The target was protein RnfH from Coxiella burnetii.

Target sequence: MISIIIAYATPEKQVEIPLTVEESCTLVVAVKRSGILQQFPEINLSQAIVGIHNKRTALDAGLRDGDRIEIYRPLTMDPKQARLLRAKRGKIRRMVRGEAG

Starting minibinder: SEEEAEDAVFEYYKIYHRVLFDPSPEVLREGIAQLKALLVDVERLIREGGVSADTMRELFLARKNAELRIIEYEDRLAQ

Predicted complex (target, then binder):
């Protein structure tokens, strides 16, 4: 048996789920067993970026004791989201646009 | 290289995720420094090219998101 952590975060909610699994358990099985997909139905594992420590990792990868599995949403750029962020930082927006480099 | 570009994009995710879990002033300051360093690498990789179209798109997205995160983190530190 090995001890692992499944981690996922959004700006609104951050979750770490500790699990004990068999040594033969794969990343995808551990994620499904954790219940994190029920908490965050928006997670699509086929499109998610997943890593252990500092390394992007395949869904069928094996696990080791002490592994922290991090699930990330793929990068996107919704023009609305970009505009909303800039609008909140209007003073900085002006400074950034005026500076070279 | 393709591998170097993929590593840079992954580095963005790592920095962002850490701040989401711990938005303390120390982590915010570290995140800003790491994102600024990442932008140097991303800008160089974009200039060099030689990667797939999908990877180039990810580099552009990582650059833009890193810039937005730096603005966001600096705002939070100013509060």
């Amino acid at each position: 048996m090995i001890s692992i952590i499944i981690a996922y975060a959004t700006p609104e909610k951050q979750v770490e789920i500790p699990l004990t699994v068999e040594e033969s358990c794969t990343l995808v099985v551990a994620v499904k067993r954790s219940g994190i997909l029920q908490q965050f139905p928006e997670i699509n594992l086929s499109q998610a970026i997943v890593g252990i420590h500092n390394k992007r990792t395949a869904l069928d990868a094996g696990l080791r004791d002490g592994d922290r599995i991090e699930i990330y949403r793929p990068l996107t750029m919704d023009p609305k989201q970009a505009r909303l962020l800039r609008a909140k930082r209007g003073k900085i927006r002006r400074m950034v646009r005026g500076e070279a480099g | 290289s393709e591998e170097e570009a993929e590593d840079a994009v992954f580095e963005y995710y790592k920095i962002y995720h850490r701040v989401l879990f711990d938005p303390s002033p120390e982590v915010l300051r570290e995140g800003i420094a790491q994102l600024k360093a990442l932008l140097v690498d991303v800008e160089r990789l974009i200039r060099e090219g030689g990667v797939s179209a999908d990877t180039m798109r990810e580099l552009f997205l990582a650059r833009k998101n890193a810039e937005l995160r730096i603005i966001e983190y600096e705002d939070r530190l100013a509060q």

Every structure and outcome here came from computational prediction, and none was measured in the laboratory.

## Step 1: Phe10 and His17

The first step changed binder phenylalanine 10 to serine and histidine 17 to tyrosine, both in helix 1. Phe10 had rested against target Ile49, Gly51, Asn54, Lys55, Arg56 and Tyr72, and His17 against target Ala7, Glu70 and Tyr72.

The verdict was reduced predicted binding, so the starting design remained the parent sequence. Ser10 hydrogen-bonded to the target backbone at Arg56, and Tyr17 at Ala9 and Ile71. These bonds probably could not replace the broad surface that the phenylalanine ring had covered.

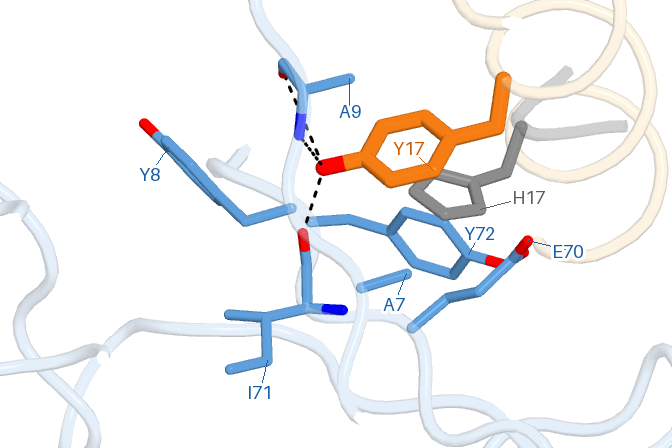
Histidine 17 to tyrosine, with the old side chain gray, the new one orange, and target residues including Ala9, Ile71 and Tyr72 blue. Each close-up shows one of several predicted models, with close polar atoms joined by dashes; the text goes by what most predictions agree on, which may be fewer bonds.

## Step 2: Glu58 and Ala62

In binder helix 3, the edits were glutamate 58 to isoleucine and alanine 62 to valine. Both original residues had only grazed target Leu75.

Owing to this pair, the modelled complex weakened, and neither edit was kept. Ile58 reached target Met77 and Val62 met target Leu75, but the binder shifted and its Tyr13 lost a hydrogen bond to the target backbone. The branched side chains may have made their contacts at the expense of helix 1's fit.

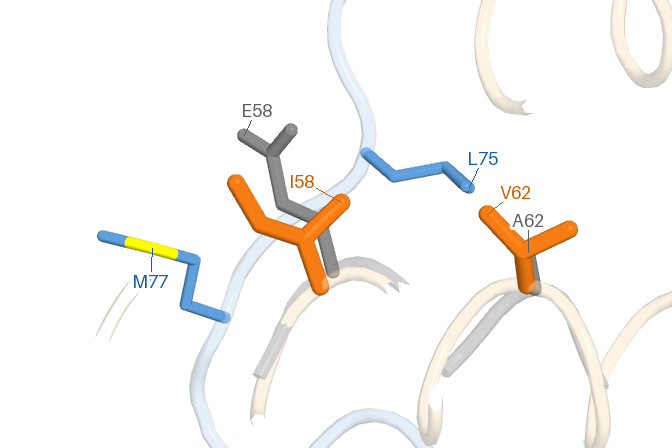
Glutamate 58 to isoleucine and alanine 62 to valine near target Leu75 and Met77, with the old binder overlaid on the new pose.

## Step 3: Lys14 and His17

This step changed lysine 14 to valine and histidine 17 to valine. Binder Lys14 had touched target Asn54, while His17 lay against the target's strands.

The variant matched the parent sequence in predicted affinity and was set aside. Val14 still touched target Asn54, and Val17 retained target Glu70 and Tyr72, suggesting that smaller nonpolar groups could supply much of the same packing.

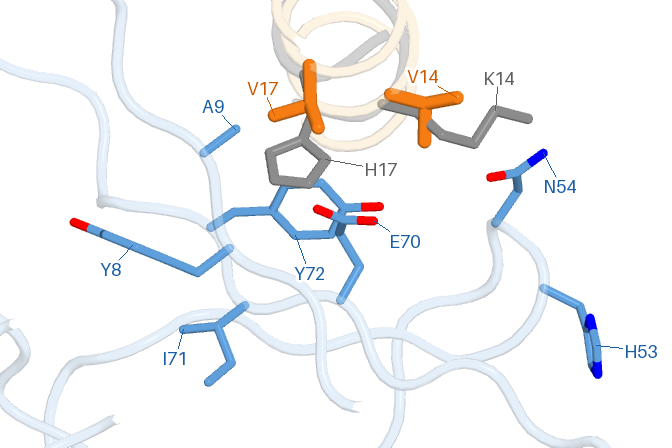
Lysine 14 to valine and histidine 17 to valine beside target Asn54, Glu70 and Tyr72.

## Step 4: Lys64

A single edit in helix 3 changed lysine 64 to phenylalanine. The lysine had contacted only target Met77.

The verdict was improved predicted binding, and Phe64 entered the parent sequence. Its ring lay against target Met77, Gln81, Ala82 and Leu85, while binder Glu67 gained a salt bridge to target Arg89. This largely nonpolar patch, where a target loop meets a helix, probably suited a rigid ring better than a flexible, charged chain.

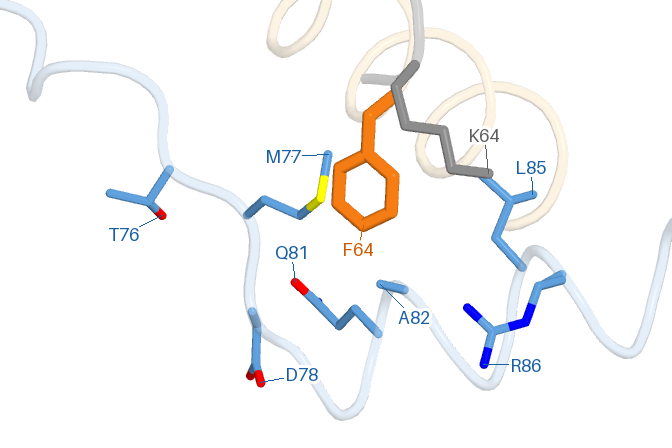
Lysine 64 to phenylalanine among target Met77, Gln81, Ala82 and Leu85.

## Step 5: His17 and Asn65

Next came histidine 17 to isoleucine and asparagine 65 to arginine. His17 had touched target Ala7, Tyr8, Glu70 and Tyr72. Asn65, in helix 3, had touched target Leu75 and hydrogen-bonded to the backbone of Thr76.

With these edits, the modelled complex weakened greatly, and both were discarded. Ile17 still met target Glu70 and Tyr72, and Arg65 kept the backbone bond, but binder Leu61 lost target Thr76 and Met77. The long arginine may have disturbed packing along that loop, although the contacts did not explain so large a loss.

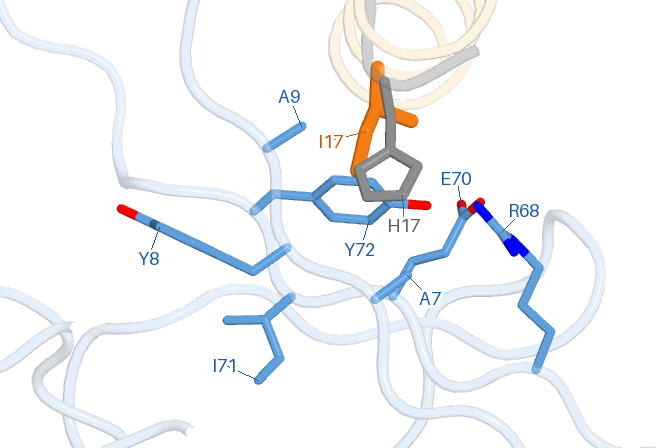
Histidine 17 to isoleucine near target Ala9, Glu70 and Tyr72.

## Step 6: Lys14 and Ile71

The edits were lysine 14 to serine and, in helix 3, isoleucine 71 to glutamate. The old residues had leaned on target Asn54 and Lys88, respectively.

Predicted affinity stayed about level, and the parent sequence stood. Ser14 hydrogen-bonded to target Asn54, and Glu71 formed a salt bridge with target Arg93. Polar contacts compete with water, which may explain why exchanging packing for them brought no advantage.

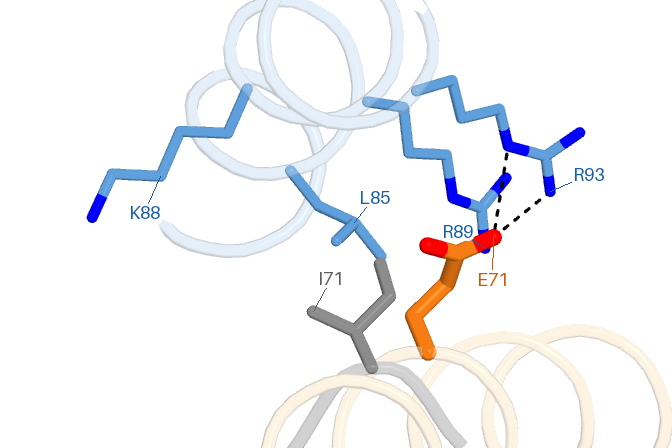
Isoleucine 71 to glutamate near target Lys88 and Arg93.

## Step 7: Phe21 and Ile71

This step paired phenylalanine 21 to glutamine with isoleucine 71 to tryptophan. From helix 1, Phe21 had spanned two target strands, covering Ala7 to Ala9 and Gln14 to Glu16. Ile71 had touched target Lys88.

The verdict was weaker predicted binding, and the pair was dropped. Gln21 retained only target Gln14, adding a hydrogen bond, while Trp71 met target Leu84 and Lys88. Losing nonpolar cover over the strands was the likelier cause.

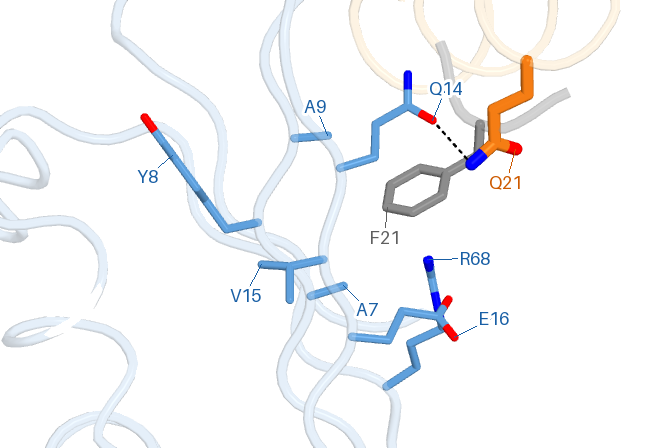
Phenylalanine 21 to glutamine beside target Ala7, Ala9, Gln14 and Glu16.

## Step 8: Phe21 and Asn65

Here the edits were phenylalanine 21 to histidine and asparagine 65 to glutamine. Phe21 had covered the same two strands, and Asn65 had engaged target Leu75 and Thr76.

Owing to these edits, the predicted complex weakened, and the parent sequence was retained. His21 merely brushed target Gln14, while Gln65 kept the bond to target Thr76 but lost Leu75. The smaller, more polar ring seemed a poor substitute for phenylalanine, though either edit could have contributed.

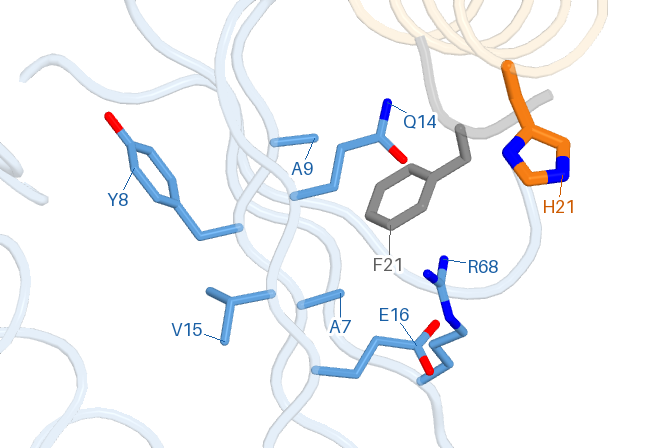
Phenylalanine 21 to histidine near target Ala9, Gln14 and Glu16.

## Step 9: His17 and Phe21

Two edits a helical turn apart changed histidine 17 to phenylalanine and phenylalanine 21 to methionine. The old residues had shared target Ala7 and Tyr8, with His17 extending to target Glu70 and Tyr72, and Phe21 to the strand carrying target Gln14.

The variant showed a slight gain in predicted affinity and became the parent sequence. Phe17 kept the histidine's partners and added target Ala9, while Met21 touched target Ala9, Gln14 and Glu16. Two hydrophobic side chains may have suited these strands better, but neither edit was tested alone.

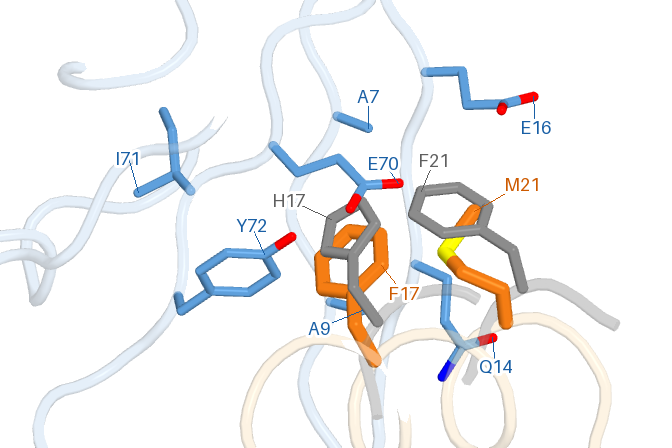
Histidine 17 to phenylalanine and phenylalanine 21 to methionine against target Ala7, Ala9, Gln14 and Tyr72.

## Step 10: Val9 and Phe64

This step changed valine 9 to tryptophan and phenylalanine 64 to tyrosine. Val9, in helix 1, had scarcely reached target Leu75, whereas Phe64 occupied the patch between target Met77 and Leu85.

The verdict was slightly reduced predicted binding, so neither edit advanced. Trp9 met target Ile49 and Arg56, and Tyr64 added hydrogen bonds to the target backbone. However, binder Phe10 lost target Gly51 and Asn54, suggesting that the bulky tryptophan had crowded its neighbour.

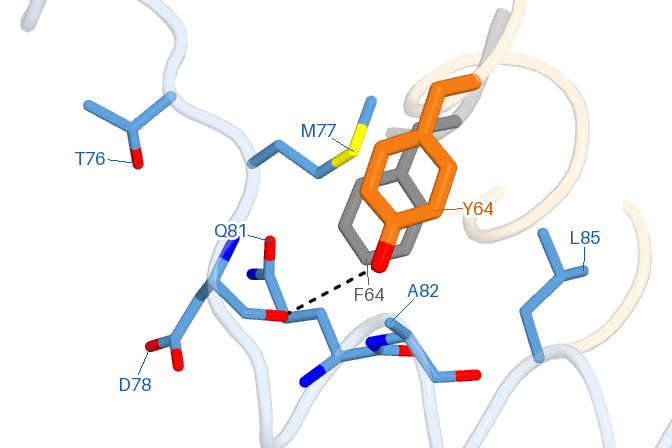
Phenylalanine 64 to tyrosine among target Met77, Asp78, Gln81 and Ala82.

## Step 11: Glu26 and Leu45

In helix 2, the edits were glutamate 26 to alanine and leucine 45 to phenylalanine. Neither residue had made lasting contact with the target.

The modelled complex held about as well as before, and the edits were left behind. The new side chains also found no steady partner, which probably explained the lack of effect.

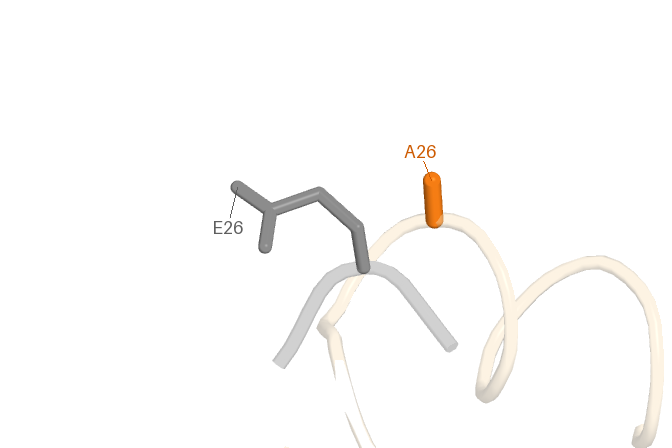
Glutamate 26 to alanine, with no target residue near enough to draw.

## Step 12: Val51 and Ile71

This step combined valine 51 to isoleucine with isoleucine 71 to aspartate. Val51 sat in a binder loop without a regular target partner, and Ile71 lay against target Lys88.

The result was parity in predicted affinity, leaving the parent sequence unchanged. Ile51 stayed out of the interface. Asp71 formed a salt bridge with target Lys88, but binder Glu67 lost its bridge to target Arg89, so one charge pair may simply have replaced another.

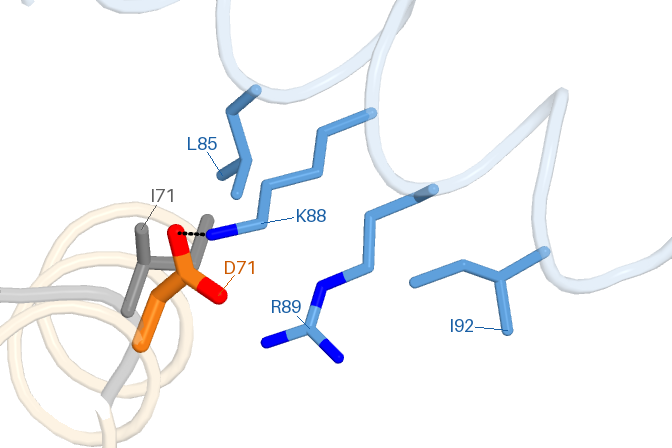
Isoleucine 71 to aspartate beside target Lys88, Arg89 and Ile92.

## Step 13: Tyr16 and Gly49

The next edits were tyrosine 16 to glutamate, in helix 1, and glycine 49 to proline, in a loop. Tyr16 had only skimmed target Pro11 and Arg73, and Gly49 had no persistent target contact.

The verdict was stronger predicted binding, and both edits joined the parent sequence. Binder Glu16 formed a salt bridge with target Arg73, plausibly turning a marginal contact into a useful one. Pro49 remained outside the interface but might have stiffened its loop, so the credit could not be assigned to one edit.

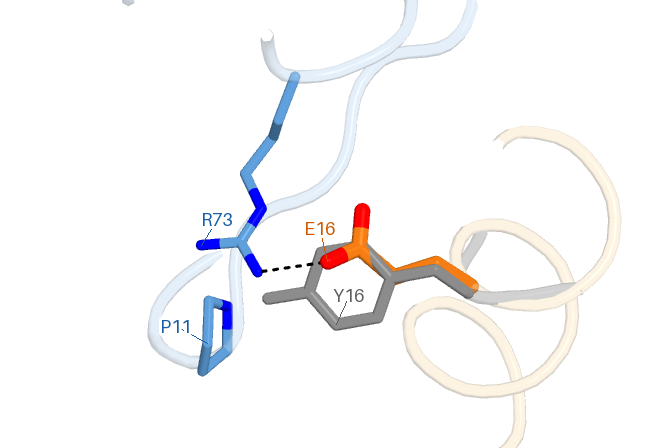
Tyrosine 16 to glutamate near target Pro11 and Arg73.

## Step 14: Tyr13 and Glu16

This step changed binder tyrosine 13 to glutamine and glutamate 16 to tyrosine. Tyr13 had nestled among target Ile49, Tyr72, Pro74 and Leu75, while the glutamate paired with target Arg73.

Owing to these edits, the modelled complex weakened, and both were rejected. Gln13 hydrogen-bonded to the backbone of target Arg73 but lost Ile49 and Pro74, and Tyr16 made only glancing contact. Reduced packing and the missing salt bridge could each have mattered.

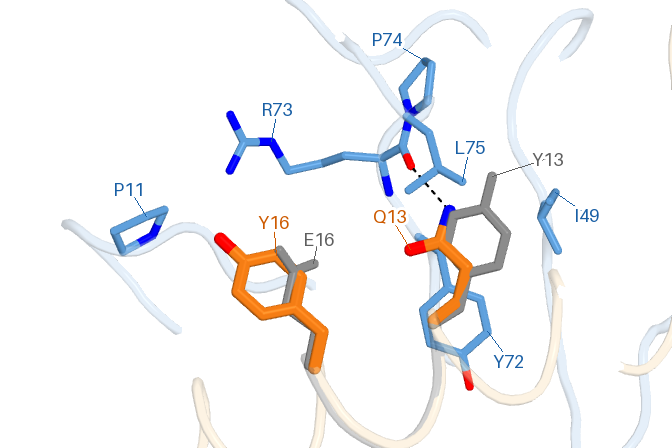
Tyrosine 13 to glutamine and glutamate 16 to tyrosine near target Ile49, Tyr72, Arg73 and Leu75.

## Step 15: Arg63 and Phe64

Adjacent edits in helix 3 changed arginine 63 to glutamine and phenylalanine 64 to tyrosine. Arg63 had sat near the likewise positive target Arg93, and Phe64 against target Met77, Gln81, Ala82 and Leu85.

The variant roughly equalled the parent sequence in predicted affinity and was not adopted. Gln63 removed the like-charge pairing, and Tyr64 hydrogen-bonded to the target backbone at Asp78 and Ala82. The ring apparently did most of the work, with the hydroxyl's bonds perhaps only repaying its removal from water.

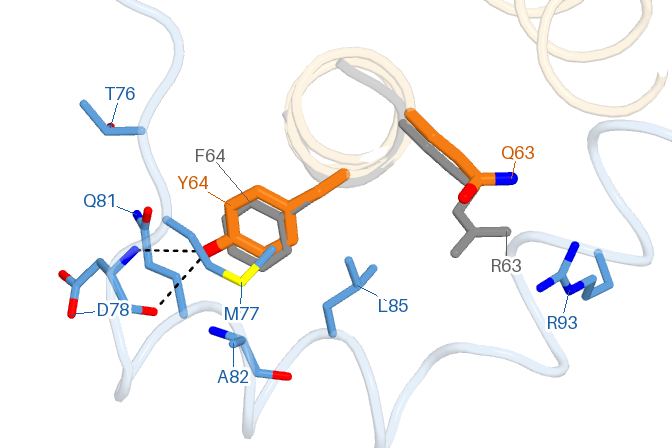
Arginine 63 to glutamine and phenylalanine 64 to tyrosine near target Met77, Asp78, Ala82 and Arg93.

## Step 16: Tyr13 and Glu16

Here binder tyrosine 13 to arginine accompanied glutamate 16 to tyrosine. The old ring had touched target Ile49, Tyr72, Pro74 and Leu75, and the glutamate had bridged to target Arg73.

The verdict was reduced predicted binding, and the parent sequence stayed. Arg13 kept most of the packing but lost target Pro74, and both new residues hydrogen-bonded to target Arg73. Removing a negative charge while adding a positive one beside that arginine was probably unfavorable.

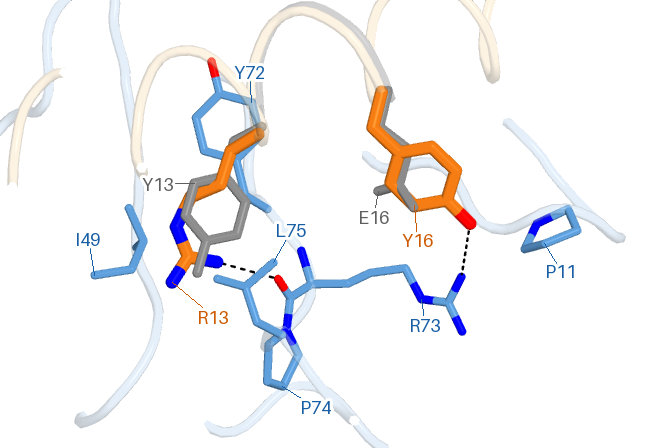
Tyrosine 13 to arginine and glutamate 16 to tyrosine beside target Tyr72, Arg73, Pro74 and Leu75.

## Step 17: Leu20

The sole edit was leucine 20 to histidine, in helix 1. Leu20 had lain against target Ala9, Thr10 and Pro11.

The predicted complex remained about as strong, and leucine was retained. His20 kept all three partners and added a backbone hydrogen bond with target Gln14, while binder Glu16 lost its salt bridge. These changes may have offset each other.

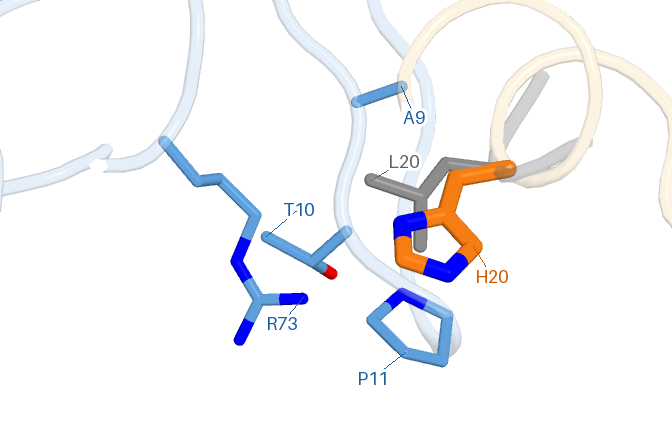
Leucine 20 to histidine near target Ala9, Thr10, Pro11 and Arg73.

## Step 18: Phe17 and Arg63

This step changed phenylalanine 17 to histidine and arginine 63 to glycine. Phe17 had covered target Ala7, Tyr8, Glu70 and Tyr72, and Arg63 had been close to target Arg93.

Predicted affinity showed neither a clear gain nor a loss, so the edits were not kept. His17 lost target Tyr8 but hydrogen-bonded to target Arg68, and Gly63 hardly reached target Arg89. Any preference for phenylalanine seemed small, or was masked by relief of charge repulsion.

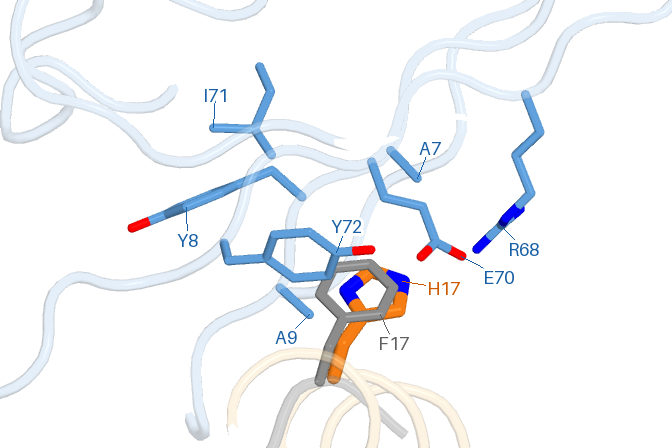
Phenylalanine 17 to histidine among target Ala7, Arg68, Glu70 and Tyr72.

## Step 19: Ile32 and Ile71

The edits were isoleucine 32 to threonine and isoleucine 71 to aspartate. Ile32, in helix 2, had no stable target partner, while Ile71 touched target Lys88 and Ile92.

The verdict was essentially unchanged predicted binding, and the parent sequence was kept. Thr32 remained unengaged, and Asp71 made a salt bridge with target Arg86 and a backbone hydrogen bond with target Arg93. Again, charge pairing here seemed worth about as much as the packing it replaced.

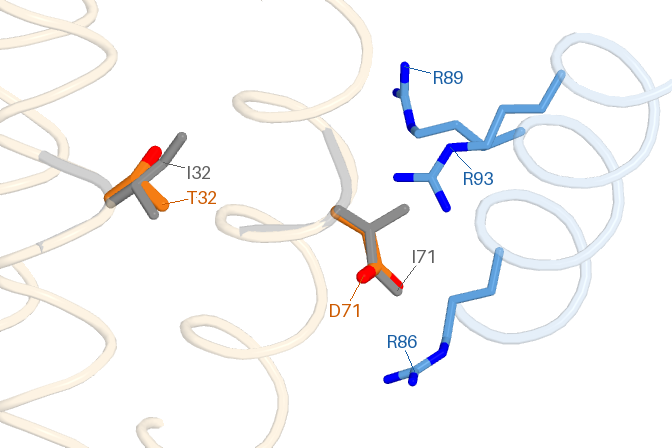
Isoleucine 71 to aspartate and isoleucine 32 to threonine, with target Arg86, Arg89 and Arg93 and the old binder overlaid on the new pose.

## The resulting design

The best design came from step 13 and was predicted to bind far better than the start. It carried lysine 64 to phenylalanine, histidine 17 to phenylalanine, phenylalanine 21 to methionine, tyrosine 16 to glutamate and glycine 49 to proline.

Final sequence: SEEEAEDAVFEYYKIEFRVLMDPSPEVLREGIAQLKALLVDVERLIREPGVSADTMRELFLARFNAELRIIEYEDRLAQ

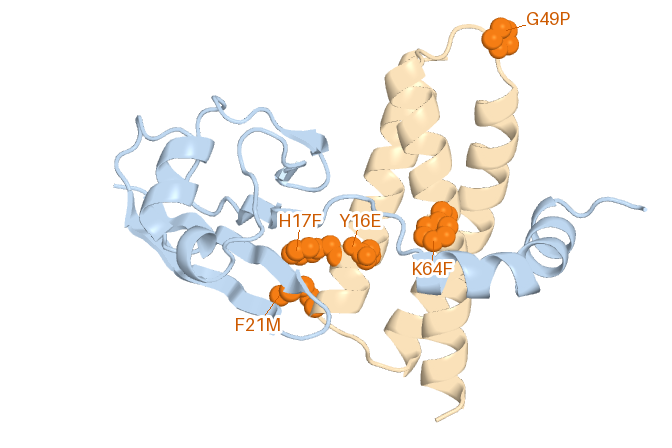
The final complex, with the target pale blue, the binder pale orange and side chains that differ from the start as orange spheres.

The predictions favored a largely hydrophobic face on binder helix 1: aromatic rings at positions 10 and 13 against target Ile49 and Tyr72, and phenylalanine or methionine at 21 over the target's strands. Positions 17 and 20 were more tolerant, each accepting histidine. Glutamate at binder position 16, facing target Arg73, also appeared favored, though it was never tested alone.

On helix 3, the clearest predicted preference was an aromatic ring at position 64 against target Met77, Gln81, Ala82 and Leu85. Asparagine was best retained at binder position 65, beside target Leu75 and Thr76, while position 71 accepted isoleucine or an acidic residue.

Judging from paired edits, the predictions argued against polar replacements at binder positions 10, 13 and 21, longer side chains at 65, and branched hydrophobic residues at 58 and 62 together. They favored keeping broad nonpolar contact with RnfH, because extra hydrogen bonds seldom made up for losing it.